# Side-chain substitutions in a nanobody against a RidA family protein

The target is a RidA family protein from Actinomycetes.

Target sequence: MHPQLDQYVATTEFAFHLAVSSDGLLYTQGVGPVSQTFEVIGGDDLVAQCEFTLKTLDSILEAGGSSRRHLLNWTIYLTDPQGTGEIGSKYLKILPQLCEFVGSHAPTATAAGVSCLFIPGQQIEISAIAKVADS

Starting nanobody, numbered sequentially along the chain: DVQLVESGGGLVQAGGSLGLSCAASGTISSINVMGWYRQAPGKQREMVATSTSDDYTSYADSAKGRFTISRDNAKNTVYLQMNSLKPEDTAVYYCNYIKLPSFMSARQYWGQGTQVTVSS

Modelled complex:
């Protein structure tokens, strides 16, 4: 038991929870466009991968007692397998989806390029910190 | 600040076509996304099509194959050609401009909207 933690959102078969909360804050793990069978959803289309990623993030936030309107921070990882250093085009492609997701409740944000993500073909992963909504 | 002026809406019969245009002026960024959104009565606003300043386009499923977004970067103008219109396309269409004035900081701007009405 972790006496400083308020709740755990569903555990995976690995040693990590989808999210944990403490002191009114919810911390998610990295969320990607990954099926329960560890396959990429959305093919090689970044916009499609982002759509599924955001749907999954939305579900995790709600399961953790939060919502997209309670985001405080998110970190957005985008793949750059050729090492060009130019993830701006990828960020620009998904920017409308990100803006629509948060609406008028935009969190602080970091976007960074990485050579790869855990699942082959995965182009995006998002981790988030949110405020747990009082109920 | 960015100002958006939409034009091209109106009344059209089902199966018809309309072209929308939106000109942006003011503090324009070379790195931006322009797009079209629509809102029908009693519904939430939804994305129709977007175009990045480096010419990547994306479409909602309801628009694919019927609508075409294009842009003229010299005029800071985005266009939406709507073909094979259906009554369910009836909505106010809004122009959207998202600019990235500095690292990861984005600002959104919206036009006043233009009514598209498709009669059956």
């Amino acid at each position: 038991m972790h006496p400083q933690l308020d709740q755990y959102v569903a555990t995976t078969e690995f040693a990590f929870h989808l999210a944990v909360s403490s002191d009114g804050l919810l911390y998610t793990q990295g969320v990607g466009p990954v099926s329960q069978t560890f396959e990429v959803i959305g093919g090689d289309d970044l916009v499609a991968q982002c759509e599924f990623t955001l749907k999954t993030l939305d579900s995790i936030l709600e399961a953790g007692g939060s919502s997209r309107r309670h985001l405080l921070n998110w970190t957005i990882y985008l793949t750059d397998p050729q090492g060009t250093g130019e993830i701006g085009s990828k960020y620009l492609k998904i920017l409308p989806q990100l803006c629509e997701f948060v609406g008028s409740h935009a969190p602080t944000a970091t976007a960074a390029g990485v050579s790869c993500l855990f699942i082959p073909g995965q182009q995006i992963e998002i981790s988030a910190i949110a405020k747990v909504a009082d109920s | 600040d960015v100002q958006l002026v939409e034009s091209g809406g109106g009344l059209v019969q089902a199966g018809g076509s309309l072209g929308l245009s939106c000109a942006a002026s003011g503090t324009i960024s070379s790195i931006n996304v322009m797009g079209w959104y629509r809102q029908a009565p009693g519904k939430q606003r939804e994305m129709v099509a977007t175009s990045t300043s480096d010419d990547y386009t994306s479409y909602a499923d309801s628009a694919k194959g019927r609508f075409t977004i294009s842009r003229d970067n010299a005029k800071n103008t985005v266009y939406l050609q709507m073909n094979s219109l259906k009554p369910e396309d009836t909505a106010v269409y809004y122009c959207n401009y998202i600019k990235l004035p500095s690292f990861m900081s984005a600002r959104q701007y919206w036009g006043q909207g233009t009514q598209v009405t498709v009669s059956s």

The structures and binding effects described here, however plausible, are computed rather than measured.

1. The first round combines V33T in CDR1 with T52N in CDR2. Both original residues touch L92 on a target helix, and V33 also meets target P96. The pair is expected to reduce affinity and is dropped. The variant cannot be placed reliably on the target, perhaps because more polar side chains suit this nonpolar patch poorly.

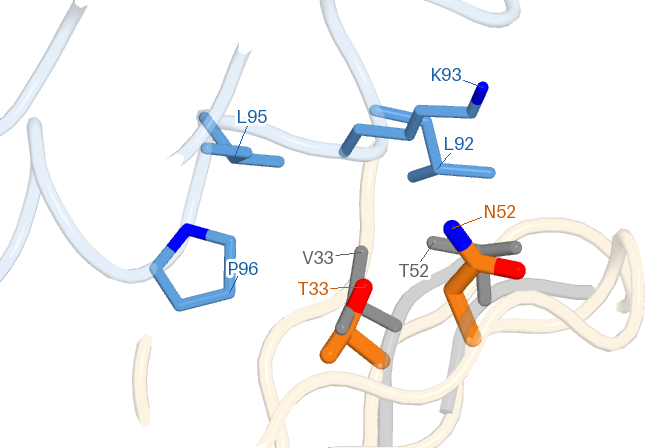
V33T and T52N near target L92, K93, L95 and P96, with old side chains gray, new ones orange and target residues blue. Each close-up shows one of several predicted models, with close polar atoms joined by dashes; the text follows the consensus of the predictions, so the two can differ.

2. Next come S53L and Y56L in CDR2, with I98F in CDR3. Binder S53 grazes target L92, Y56 lies against target V47 and K93, and I98 covers target L95, P96 and C99. The result is a predicted loss, and no dependable binding geometry emerges. Removing the ring at 56 or crowding the helix at 98 could be responsible.

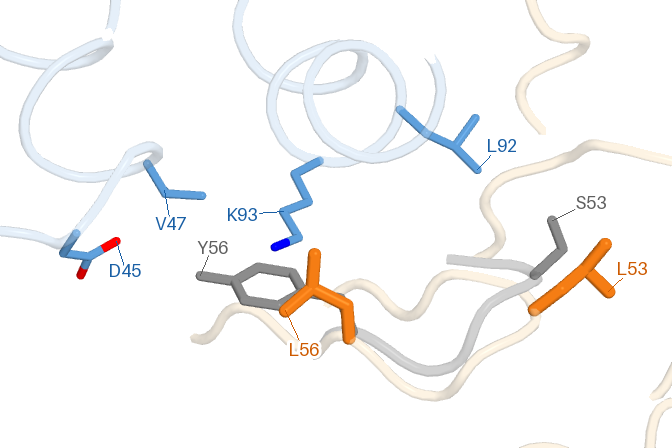
Y56L and S53L, overlaid on the earlier pose, with target D45, V47, L92 and K93.

3. S58N alone changes a CDR2 serine that only brushes target V47. Predicted affinity is essentially unchanged, so the parent sequence is retained. Asparagine makes the same glancing contact, suggesting a peripheral position.

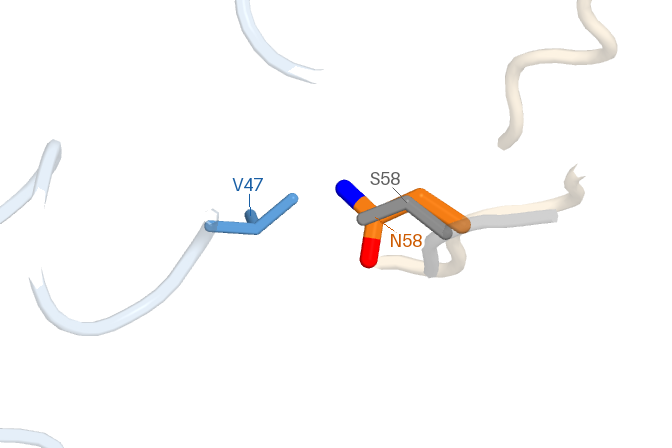
S58N beside target V47.

4. This round joins D54E, S58G and I98R. Binder D54, in CDR2, hydrogen-bonds to target S89, while S58 skims target V47 and I98 rests on target L95, P96 and C99. The set is computed to be unfavorable, and its contacts are uncertain. A charged arginine on nonpolar surface is a plausible cause, though its effect is not isolated.

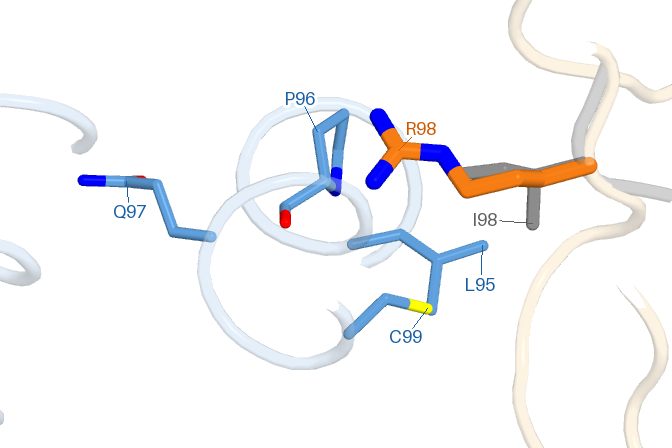
I98R, overlaid on the earlier pose, with target L95, P96, Q97 and C99.

5. S102G and M104P both fall in CDR3, where S102 has no persistent contact and M104 touches target Y91 and A111. They bring a large predicted gain, and the variant becomes the parent sequence. Binder P104 lies against target Y91 and the strand residue A109, and its backbone hydrogen-bonds to that tyrosine. Binder G102 remains without a steady partner. Proline may fix a useful loop shape that glycine helps to accommodate, but their contributions cannot be separated.

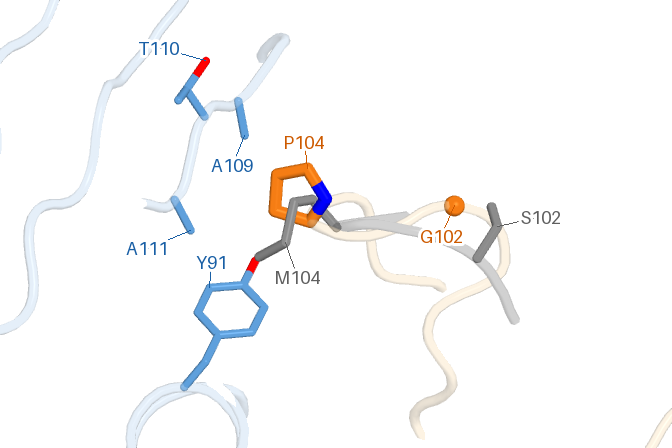
M104P and S102G with target Y91, A109, T110 and A111.

6. Y56F accompanies the CDR3 substitutions P101V and F103G. Binder Y56 contacts target V47 and K93, P101 has no lasting contact, and F103 meets target Y91 and A111. The combination is expected to enhance affinity, and all three are carried forward. F56 keeps both contacts, so the hydroxyl appears dispensable, while neither V101 nor G103 steadily engages the target. The contacts alone do not explain the gain.

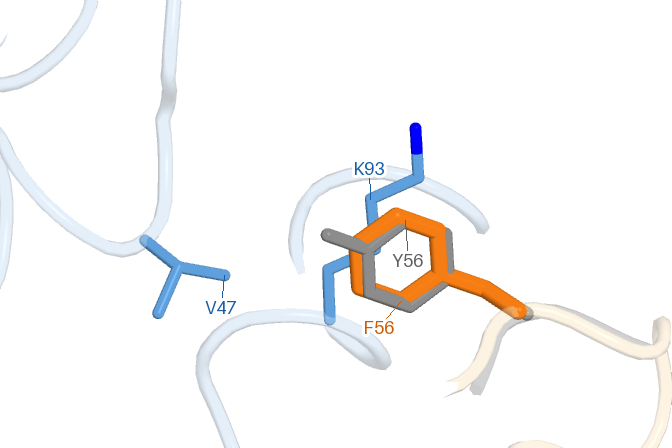
Y56F beside target V47 and K93.

7. V33W and L100I are tried with the reversion F56Y. In the parent sequence, V33 touches target L92 and P96, F56 touches target V47 and K93, and CDR3 residue L100 meets target Y91. A large predicted loss follows, with no trustworthy arrangement of the complex. Since tyrosine was accommodated at 56 earlier, bulk at 33 or altered branching at 100 seems the likelier cause.

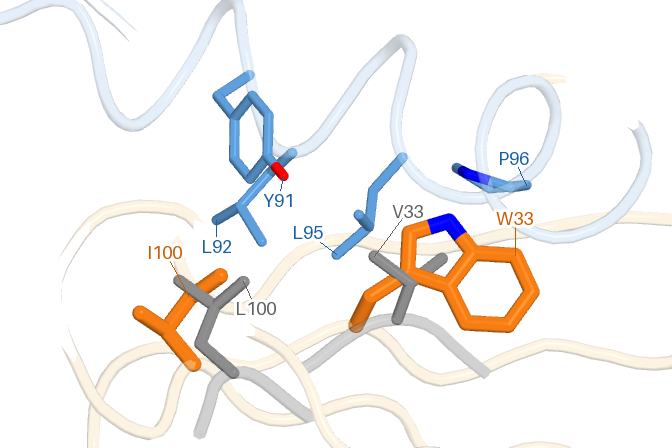
V33W and L100I with target Y91, L92, L95 and P96.

8. CDR2 receives T52I, D54E and F56W. The original residues respectively touch target L92, hydrogen-bond to target S89, and cover target V47 and K93. These substitutions are expected to reduce affinity. E54 and W56 preserve their contacts and I52 adds target K93, but binder Q108 in CDR3 loses target C99. The larger side chains may shift the nanobody enough to loosen another part of the interface.

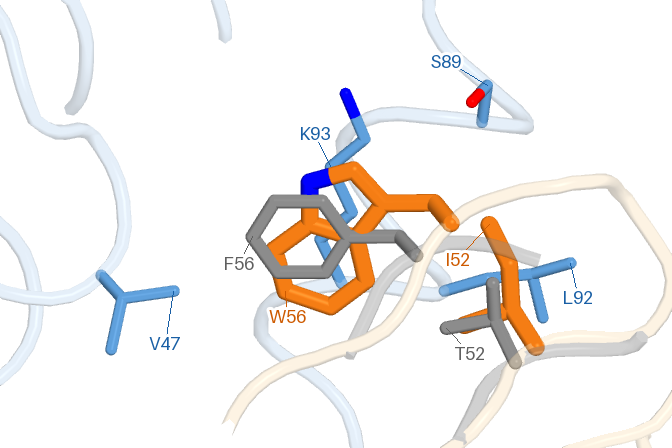
T52I and F56W with target V47, S89, L92 and K93.

9. T52W alone replaces the threonine lying against target L92. It is computed to be strongly unfavorable, and the binder has no well-defined placement. The effect belongs to this one position, which probably lacks room for an indole ring beside the helix.

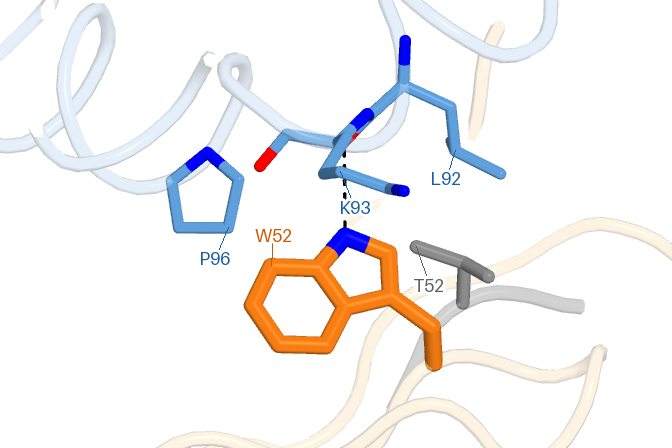
T52W near target L92, K93 and P96.

10. T52R, D54K and F56W alter the binder's contact with target L92, its hydrogen bond to target S89, and its ring over target V47 and K93. Predicted affinity falls sharply, and no reliable contacts can be assigned. Crowding may contribute, as may repulsion between the new positive charges and target K93.

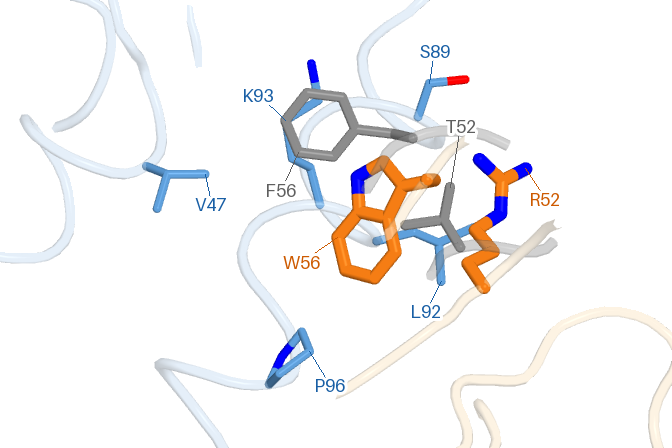
F56W and T52R with target V47, S89, L92, K93 and P96.

11. T52G and F56V shrink the threonine touching target L92 and the phenylalanine touching target V47 and K93. The predicted loss is large. G52 makes no sustained contact, V56 reaches only target K93, and binder Q108 parts from target C99. These side chains appear too small to maintain the packing along CDR2.

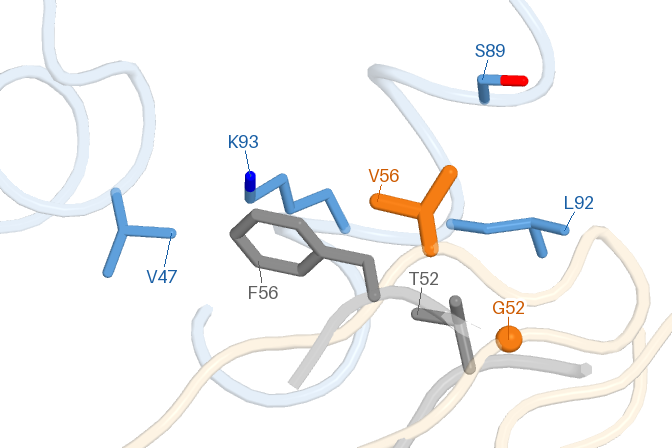
F56V and T52G with target V47, S89, L92 and K93.

12. I31E changes a CDR1 isoleucine that rests on target L92. The substitution is computed to be favorable and enters the parent sequence. Glutamate still touches that leucine, presumably through its methylene groups, and no salt bridge appears. Its carboxylate may be well suited to a partly exposed position, although its own contacts leave the gain unexplained.

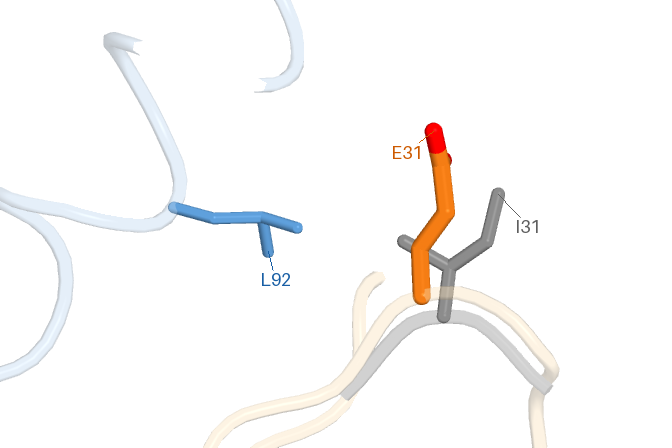
I31E beside target L92.

13. V33P, S58E and L100T span all three loops. Binder V33 now contacts target L92, L95 and P96, S58 grazes target V47, and L100 contacts target Y91, L92 and L95. Together they are expected to reduce affinity greatly. P33 loses target L95, T100 only skims its former partners, and binder D54 loses its hydrogen bond to target S89. E58 settles against target V47 but approaches the like-charged target D45. Thinner nonpolar packing and repulsion probably both contribute.

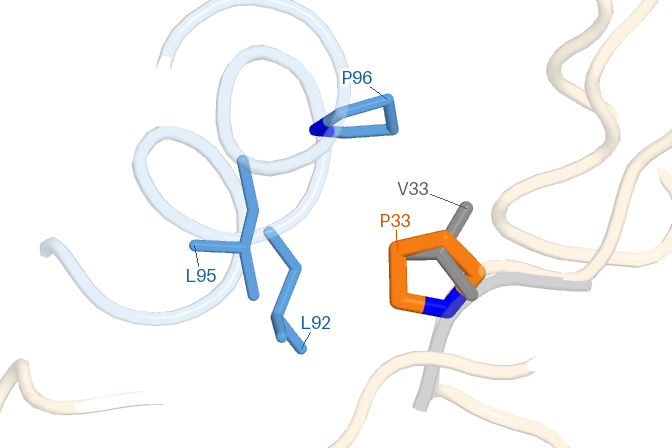
V33P with target L92, L95 and P96.

14. This round makes D54E, I98E and L100V. Binder D54 hydrogen-bonds to target S89, I98 covers target L95, P96 and C99, and L100 meets target Y91, L92 and L95. The outcome is a large predicted loss, without a credible bound arrangement. Glutamate at 54 kept its hydrogen bond in round 8, so suspicion falls more on burying a charge at 98 and shortening the side chain at 100.

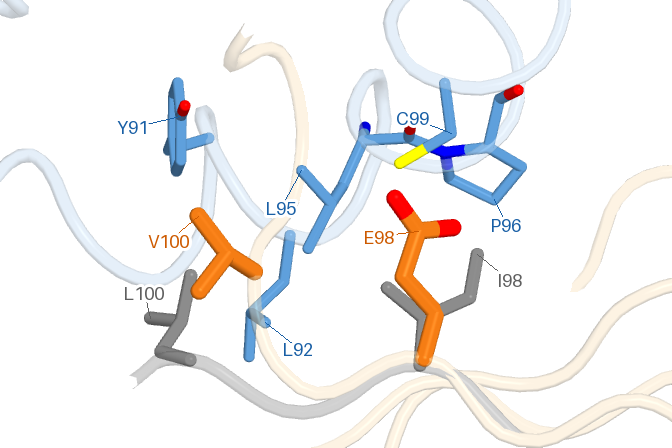
L100V and I98E, overlaid on the earlier pose, with target Y91, L92, L95, P96 and C99.

15. V33W is combined with T50Y in CDR2 and Q108L in CDR3. Binder V33 touches target L92, L95 and P96, T50 also meets that proline, and Q108 lies against target C99. The set is computed to be highly unfavorable, and the binding geometry is unresolved. Two large aromatic groups plausibly compete for the limited space around target P96.

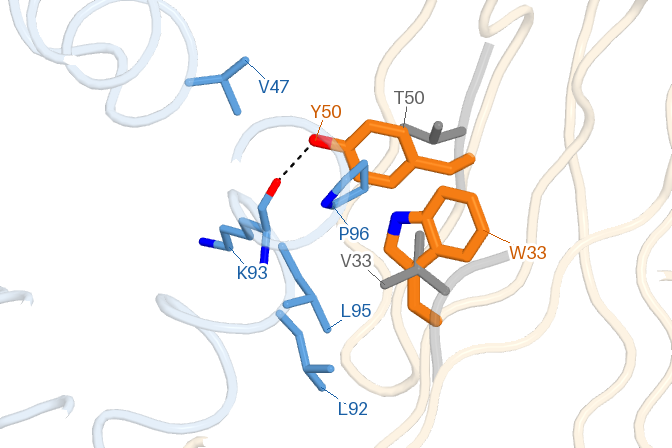
V33W and T50Y with target V47, L92, K93, L95 and P96.

The best design is the parent sequence established in round 12. It carries I31E, Y56F, P101V, S102G, F103G and M104P, has a confidently modelled interface, and shows a large predicted gain over the starting nanobody.

Final sequence: DVQLVESGGGLVQAGGSLGLSCAASGTISSENVMGWYRQAPGKQREMVATSTSDDFTSYADSAKGRFTISRDNAKNTVYLQMNSLKPEDTAVYYCNYIKLVGGPSARQYWGQGTQVTVSS

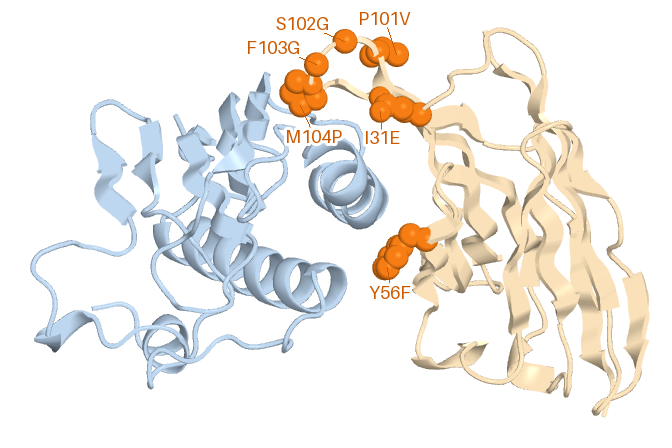
The final complex, with the target pale blue, the binder pale orange, and side chains that differ from the start as orange spheres.

The predictions favor a binder that covers the target's helical Y91, L92, L95, P96 and C99 with moderately sized, uncharged side chains. Binder V33, I98 and L100 supply the aliphatic center, supported by T50, T52, A106 and Q108, while position 31 does better with glutamate than with isoleucine. In CDR2, the favored arrangement has a phenyl ring at 56 over target V47 and K93, and an aspartate at 54 hydrogen-bonded to target S89. In CDR3, it has proline at 104, preceded by two glycines, lying against target Y91 and the strand from A109 to A111, with a backbone hydrogen bond to the tyrosine.

The clearest predicted liability is tryptophan at binder position 52. Combined substitutions also argue, less directly, against large aromatics at 33 and 50, charge at 98, smaller side chains at 52, 56 and 100, positive charges at 52 and 54, and an acidic residue at 58 near target D45.